Q: The target is ferrous iron transport protein A from Gammaproteobacteria: MPAAVSLNQLPKGAWAVVRRLAGGSELASRLAGLGLVVGARLVVLQNAGHGPMLVNVRDTRIALGRGEATKVLVEEAAP

The starting nanobody, numbered sequentially along its chain, is: QVKLQESGGGLVQPGESLTLSCAVSVRLFSNIGLGWYRQAPGKQREMVASILANGRANYLDSVKGRFTVSRDNTKNTVKLQMNSLKPEDTAIYYCNANVIRGYDVDEYWGQGTQVTVSS

Co-folded model of the target and the binder:
């Protein structure tokens, strides 16, 4: 069974699918409003280790605070 | 509380190798993801390598083929083997851990170790 990992561990260019949103319902609701729901496919555009992490979800660029990105659990995916 | 302690930094000549090591204060179970970041003078911190709980490693494009990340769950360590070092690899290198705890994920950082490759 594939193991989920924190989104903040994936480098620029990595593709992933959202598997779980940790950190509670308020965070999950906010991210859902941005299209980051379980099953959503994303690619990492920027991960500097500080400041916002940038991802692309269905042609939409989304900025995530690092604390938020840490709580997005994903499975790596092929391009 | 997870604590991370880097070691192995130093001053080297271009083309030489260094091995960075990070001691982790807790057992390295499958819920712990590990990585290495670096921050060069005047630049923003960047991810260099990560090693996921499933053992899969990811690398910054500019270090692929030169750097290798590994983890030893028996010794509670993660290492970064850095070969063919270049002056642009000069930076403070930080160990990073992500610990998944049911409904939450916690992130931890080490203090950093300096790597200097003379130009």
């Amino acid at each position: 069974m594939p193991a989920a990992v924190s989104l903040n561990q994936l480098p620029k260019g990595a593709w992933a699918v959202v598997r779980r949103l940790a950190g509670g319902s308020e965070l999950a609701s906010r991210l859902a409003g941005l299209g980051l729901v379980v099953g959503a496919r994303l690619v990492v555009l920027q991960n500097a280790g500080h400041g916002p992490m940038l991802v692309n979800v269905r042609d939409t660029r989304i900025a995530l605070g690092r604390g938020e990105a840490t709580k997005v659990l994903v499975e790596e995916a092929a391009p | 509380q997870v604590k991370l302690q880097e070691s192995g930094g130093g001053l080297v000549q271009p083309g030489e190798s260094l091995t960075l090591s990070c001691a982790v204060s807790v057992r390295l179970f499958s819920n712990i993801g590990l990585g290495w970041y670096r921050q060069a003078p005047g630049k923003q911190r960047e991810m260099v390598a990560s090693i996921l709980a499933n053992g899969r490693a990811n690398y910054l494009d500019s270090v692929k083929g030169r750097f290798t990340v590994s983890r030893d769950n028996t010794k509670n360590t993660v290492k970064l083997q850095m070969n063919s070092l270049k002056p642009e690899d000069t930076a403070i290198y930080y160990c990073n851990a992500n610990v998944i705890r049911g409904y939450d994920v916690d992130e931890y950082w080490g203090q950093g170790t300096q790597v200097t490759v003379s130009s």

A: All structures and binding effects here are predictions from modelled interfaces, not measurements.

Q: What does Glu107Gln, in the nanobody's CDR3, do?

A: It is predicted to impair binding. Glu107 forms a hydrogen bond with target Asn8 and a salt bridge with target Arg66, both in helices. The variant has no reliable pose, but glutamine keeps the shape while losing the charge, so the charge probably matters. The starting design remains the current lead.

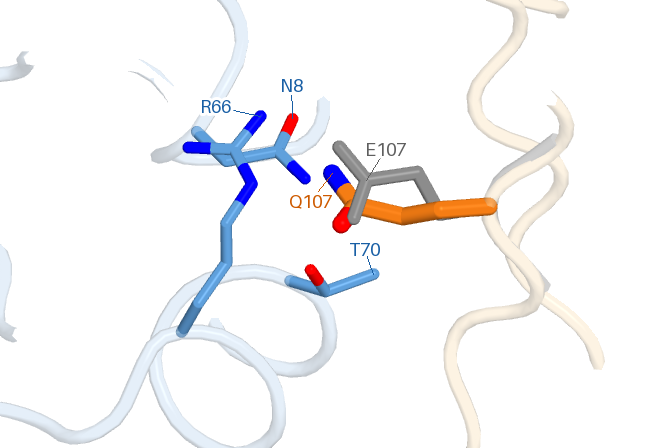
Glu107Gln laid onto the earlier pose near target Asn8, Arg66 and Thr70, with the old side chain gray, the new one orange and target residues blue. These views use one predicted model apiece and draw its polar contacts as dashes; only those that persist from model to model count as bonds in the text.

Q: What about Leu52Tyr/Asp104Ser, in CDR2 and CDR3?

A: Predicted binding is reduced, and the pair is dropped. Leu52 rests against target Val5, Gln9 and Glu76, while Asp104 forms a salt bridge with target Lys71. The variant's placement is uncertain. Tyrosine's bulk, serine's lack of charge or both could be responsible.

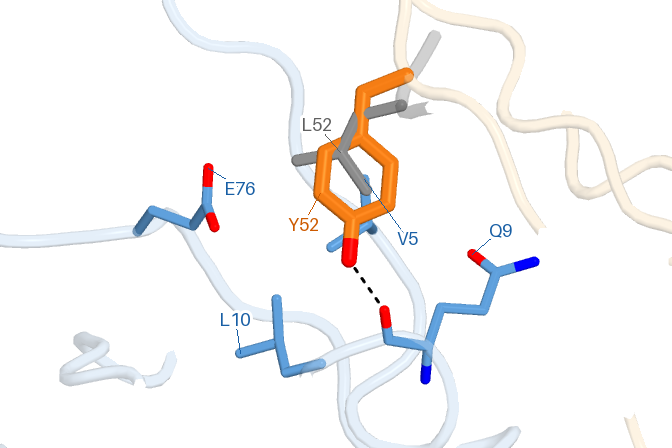
Leu52Tyr beside target Val5, Gln9, Leu10 and Glu76.

Q: And Asp104Lys on its own?

A: This is predicted to impair binding severely, so Asp104 stays. No dependable pose emerges, but replacing the partner of target Lys71 with another positive residue plausibly turns attraction into repulsion.

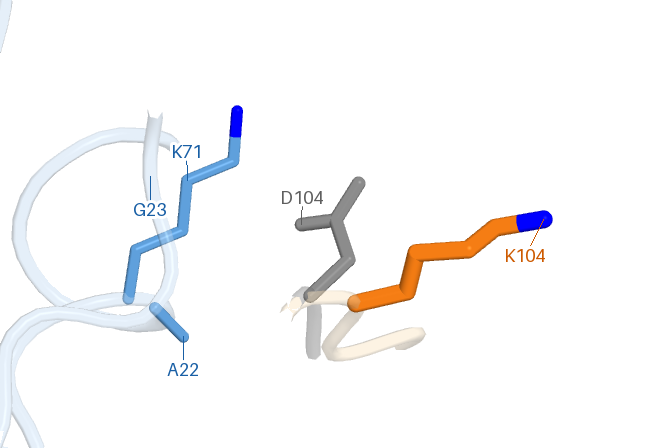
Asp104Lys near target Ala22, Gly23 and Lys71.

Q: How does Ser50Ala, in CDR2, fare?

A: Predicted binding is essentially unchanged. The serine hydrogen-bonds to the backbone of target Gln9, whereas alanine has no hydroxyl and only grazes that residue. The bond seems dispensable, perhaps because it only just repays the cost of taking both groups out of water. The current lead keeps Ser50.

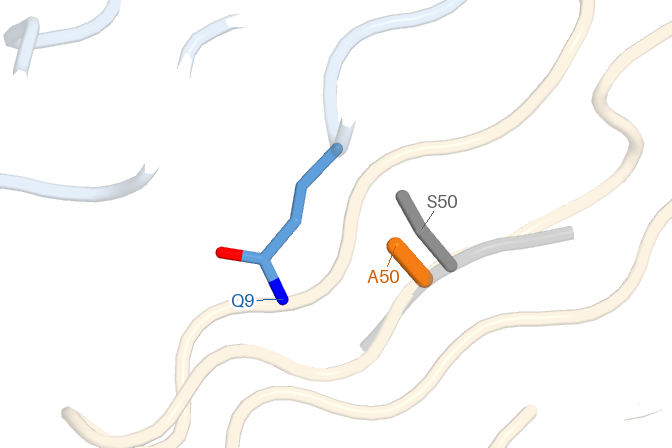
Ser50Ala next to target Gln9.

Q: What happens with Asp104Arg/Asp106Thr, both in CDR3?

A: The pair is predicted to impair binding and is set aside. Asp104 pairs with target Lys71, while Asp106 has no consistent target contact. The variant cannot be placed with confidence. Removing two negative charges and adding a positive one probably suits Lys71 poorly, though the two effects cannot be separated.

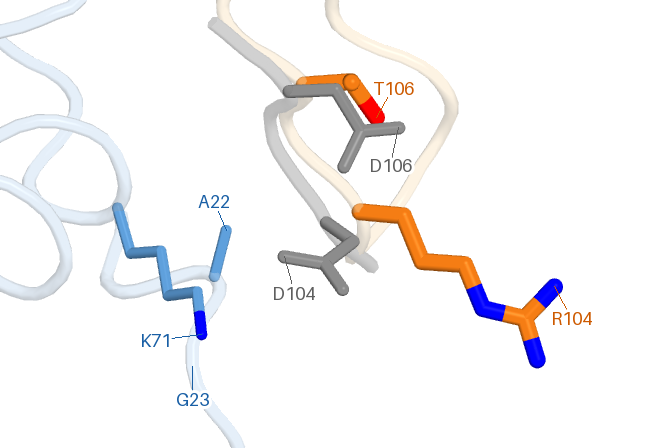
Asp104Arg/Asp106Thr with target Ala22, Gly23 and Lys71.

Q: What does Leu52Val do?

A: It leaves predicted binding about the same. The shorter valine still meets target Val5 but no longer reaches Gln9 or Glu76. Elsewhere, nanobody Gln44 gains contact with target Ala48, and nanobody Val105 loses contact with target Leu73. A somewhat smaller hydrophobic residue appears tolerable here, but it is not adopted.

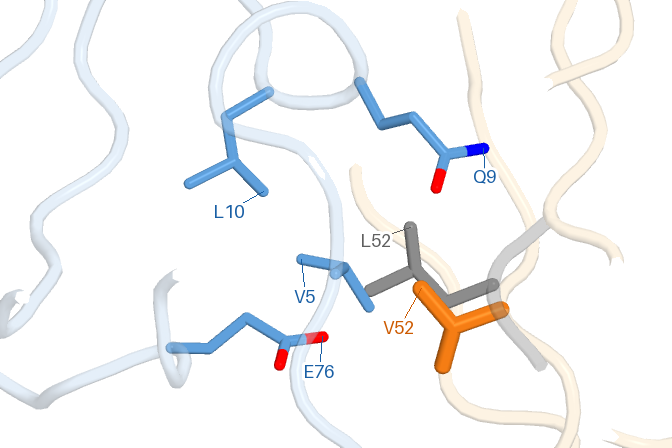
Leu52Val with target Val5, Gln9, Leu10 and Glu76.

Q: And Gly33Leu, in CDR1?

A: Predicted binding is sharply reduced. Gly33 just brushes target Gln9, and the leucine variant yields no trustworthy pose. There may be no room for a large side chain, or the nanobody's backbone may need glycine's flexibility. Gly33 is retained.

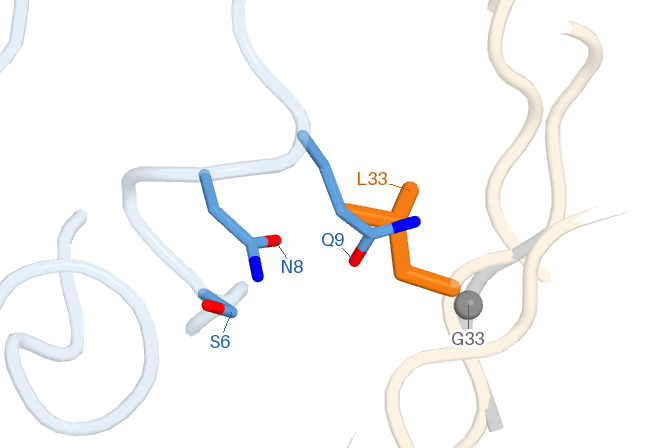
Gly33Leu laid onto the earlier pose near target Ser6, Asn8 and Gln9.

Q: How does the CDR3 substitution Asn98His compare?

A: Predicted binding is about level with the current lead. Like asparagine, histidine touches target Ser6 and Gln9 and hydrogen-bonds to Asn8, and it also lies against Asn8. Nanobody Tyr37 trades packing against target Ala48 for packing against Arg66, while nanobody Glu107 loses its bond to Asn8 and Trp109 its contact with target Gly49. Gains and losses seem to cancel, and Asn98 stays.

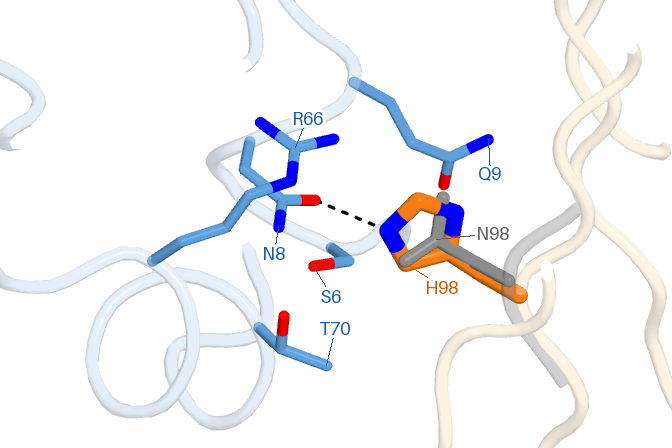
Asn98His among target Ser6, Asn8, Gln9, Arg66 and Thr70.

Q: What about Asn98Ile?

A: Again predicted binding is essentially unchanged, and the substitution is not kept. Isoleucine holds only the contact with target Gln9, giving up Ser6 and the hydrogen bond to Asn8. The salt bridge from nanobody Asp104 to target Lys71 also disappears. The contacts do not explain why these losses cost so little.

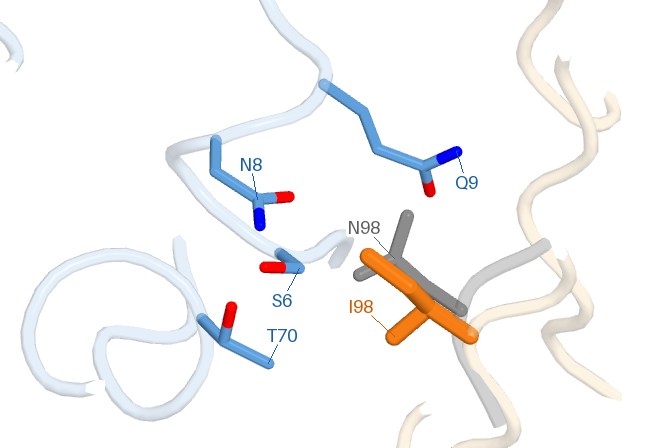
Asn98Ile near target Ser6, Asn8, Gln9 and Thr70.

Q: What comes of Leu52Met/Val105Ala, in CDR2 and CDR3?

A: This pair is predicted to improve binding greatly and becomes the current lead. Met52 keeps leucine's contacts with target Val5 and Glu76, though not Gln9. Ala105 gives up valine's packing against target Thr70 and Leu73 but retains the backbone hydrogen bond to Lys71.

New polar links appear elsewhere: the backbone of nanobody Leu34 bonds to target Gln9, Asp106 forms a salt bridge with target Lys71, and Asn98 bonds to target Thr70 while losing its contact with Gln9. A smaller residue at 105 may let CDR3 settle closer, and flexible methionine may adapt better to the surface, but neither can be credited alone.

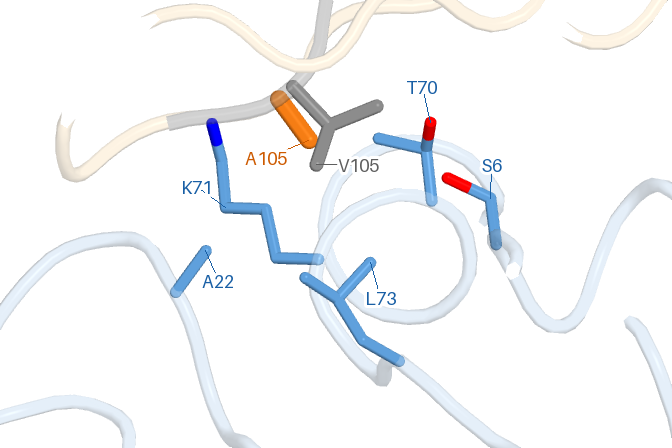
Val105Ala with target Ser6, Ala22, Thr70, Lys71 and Leu73.

Q: On that background, what does Asp104Glu do?

A: Predicted binding is reduced, so the aspartate stays. Glutamate loses the salt bridge to target Lys71 and only skims Ala22. Nanobody Glu46 and Asn98 lose their hydrogen bonds to target Ala48 and Thr70, although Asn98 now touches target Gln9 and Ala105 touches Thr70. The charge is the same, so side-chain length appears to matter too.

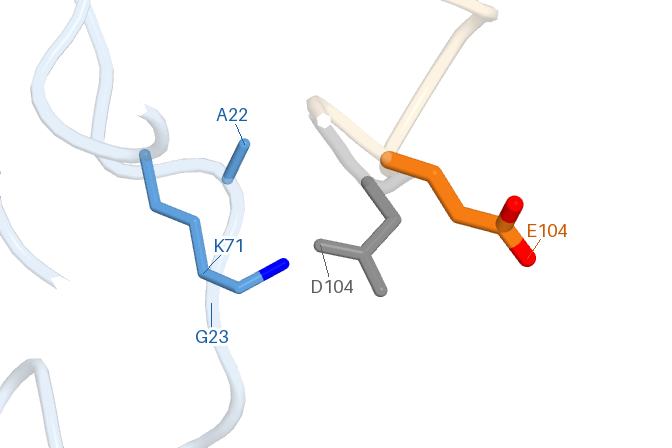
Asp104Glu near target Ala22, Gly23 and Lys71.

Q: And Gly33Leu/Asn58Lys, in CDR1 and CDR2?

A: Together they are predicted to impair binding severely, and both are discarded. In the current lead, Gly33 lies at the edge of target Gln9 and Asn58 rests against target Pro11. The variant's pose is unresolved. Gly33Leu already caused a large predicted loss alone, so this step says little about lysine at 58.

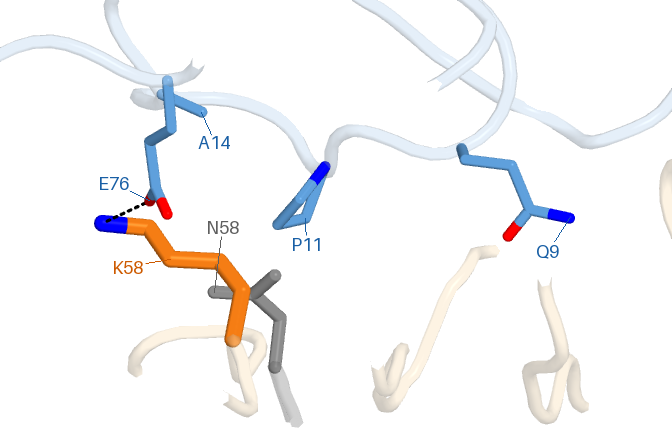
Asn58Lys with target Gln9, Pro11, Ala14 and Glu76.

Q: How does Ile100Trp, in CDR3, fare?

A: It is predicted to impair binding and is not carried forward. Isoleucine sits against Leu73 on a target strand. Tryptophan keeps that contact and spreads onto target Arg20, Ala22 and Lys71, while nanobody Ala105 picks up target Thr70. The wider contact does not account for the loss, though the ring may crowd residues that CDR3 uses for polar bonds.

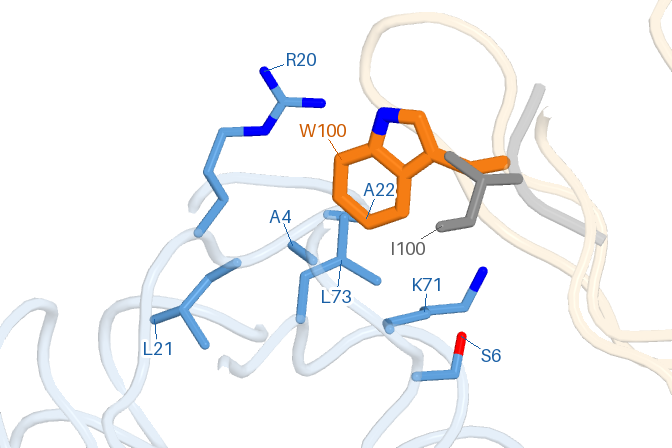
Ile100Trp with target Arg20, Ala22, Lys71, Leu73 and nearby residues.

Q: What about Ala105Met?

A: Predicted binding is greatly reduced, so Ala105 remains. The alanine's backbone hydrogen-bonds to target Lys71, and the methionine variant has no convincing pose. A long side chain may prevent the close approach this bond needs. Valine also allowed the bond, so the position seems to accept short side chains.

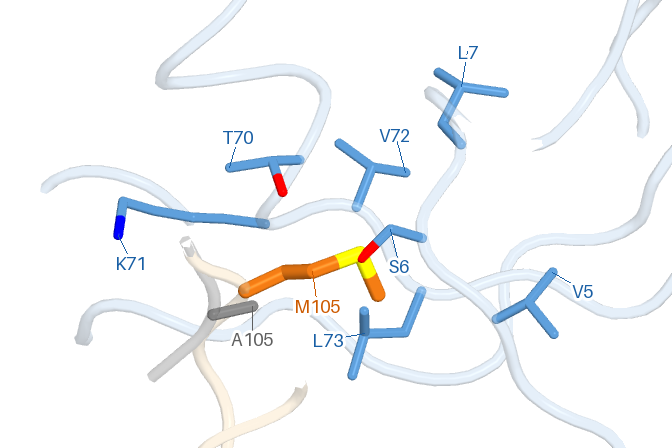
Ala105Met laid onto the earlier pose near target Ser6, Thr70, Lys71 and Leu73.

Q: What does Phe29Ser, in CDR1, do?

A: Predicted binding is improved, and this variant becomes the current lead. Neither phenylalanine nor serine makes lasting contact with the target, so the contacts offer no explanation. An indirect effect on the shape of the nanobody's loops is possible.

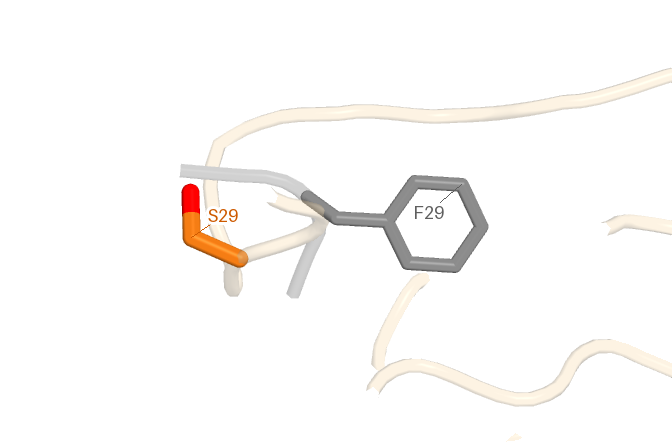
Phe29Ser with the old binder laid onto the new pose and no target residue close enough to draw.

Q: And Met52Ala?

A: It is predicted to impair binding strongly, so Met52 is kept. In the current lead, methionine nestles against target Val5 and Gln9, which alanine scarcely reaches. The framework contacts also shift: nanobody Gln44 leaves target His50 for Gln46 and Ala48, Arg45 gains contact with Ala48, and Glu46 loses its backbone bond to Ala48. Valine was tolerated at 52 earlier, but alanine probably leaves too little hydrophobic bulk.

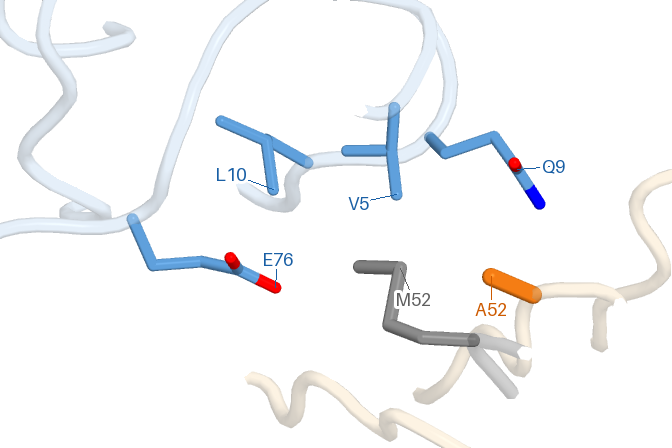
Met52Ala beside target Val5, Gln9, Leu10 and Glu76.

Q: What is the effect of Gly102Ser, in CDR3?

A: This step is predicted to improve binding and gives the new current lead. Serine keeps glycine's backbone hydrogen bond to target Arg20 and adds no contact of its own. Nanobody Ala105 gains packing against target Lys71, while Gln44 loses a hydrogen bond to target His50. Being less flexible than glycine, serine may steady the loop in its bound shape.

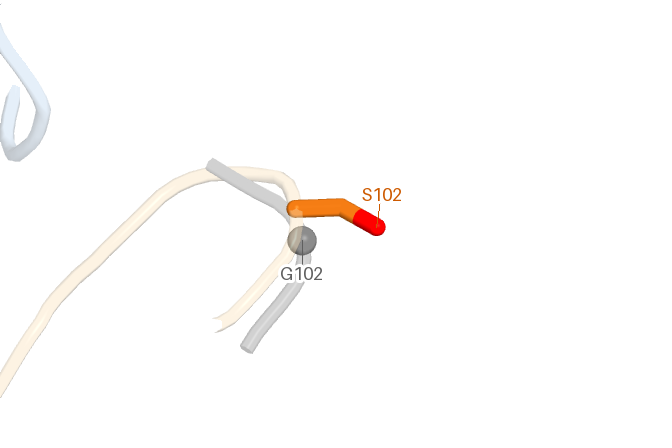
Gly102Ser in close-up, with no target residue near enough to draw.

Q: How about Asn96His, also in CDR3?

A: Predicted binding is sharply reduced, and Asn96 is retained. Asparagine only grazes target Gln9, and histidine only grazes Asn8. However, nanobody Asn98 loses its packing against Asn8 and its bond to target Thr70, and Glu46 loses its backbone bond to target Ala48. The larger ring may disturb neighbors that do more at the interface.

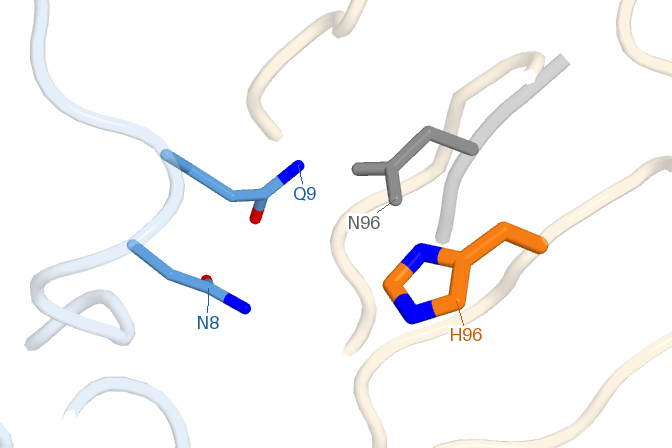
Asn96His near target Asn8 and Gln9.

Q: Which design is best overall?

A: The one carrying Phe29Ser/Leu52Met/Gly102Ser/Val105Ala. Its predicted binding is greatly improved over the start, and its interface is modelled with confidence.

Its sequence is: QVKLQESGGGLVQPGESLTLSCAVSVRLSSNIGLGWYRQAPGKQREMVASIMANGRANYLDSVKGRFTVSRDNTKNTVKLQMNSLKPEDTAIYYCNANVIRSYDADEYWGQGTQVTVSS

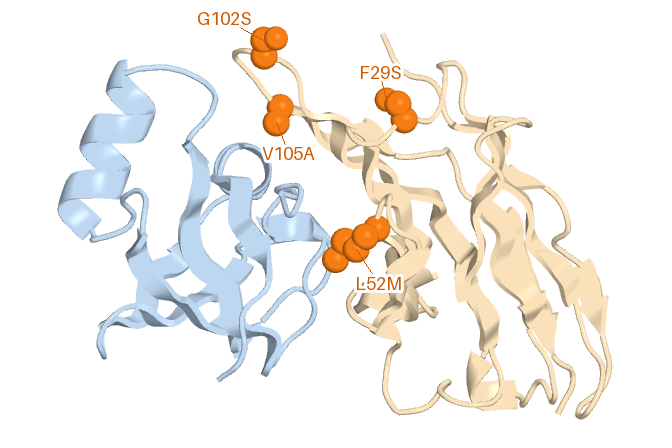
The whole final complex, with the target pale blue, the binder pale orange and side chains that differ from the start as orange spheres.

Q: What does this target want from a binder?

A: The predictions favor acidic CDR3 residues facing the target's basic helical residues: Glu107 for Arg66, and Asp104 and Asp106 for Lys71. They also favor moderately sized hydrophobic side chains, with Met52 against target Val5 and Gln9, and Ile100 against Val5 and Leu73. Compact residues suit nanobody positions 33, 96 and 105, and serine is preferred at 102 and, away from the interface, at 29.

Backbone hydrogen bonds tie nanobody residues 102, 103 and 105 to target Arg20, Gly23 and Lys71. Framework Tyr37, Arg45, Glu46 and Trp109 cover the target loop at Ala48 and Gly49, Met47 meets target Leu10 and Pro11, and Arg56 pairs with target Glu76, though none of these five framework residues or Arg56 is varied here. Positions 50 and 98 appear more forgiving, at least in the starting design.

The predictions argue against neutralizing Glu107, reversing the charge of Asp104 or lengthening it, shrinking position 52 to alanine, and adding bulk at 33, 96, 100 or 105. They favor a close, charge-matched fit over simply touching more of the target.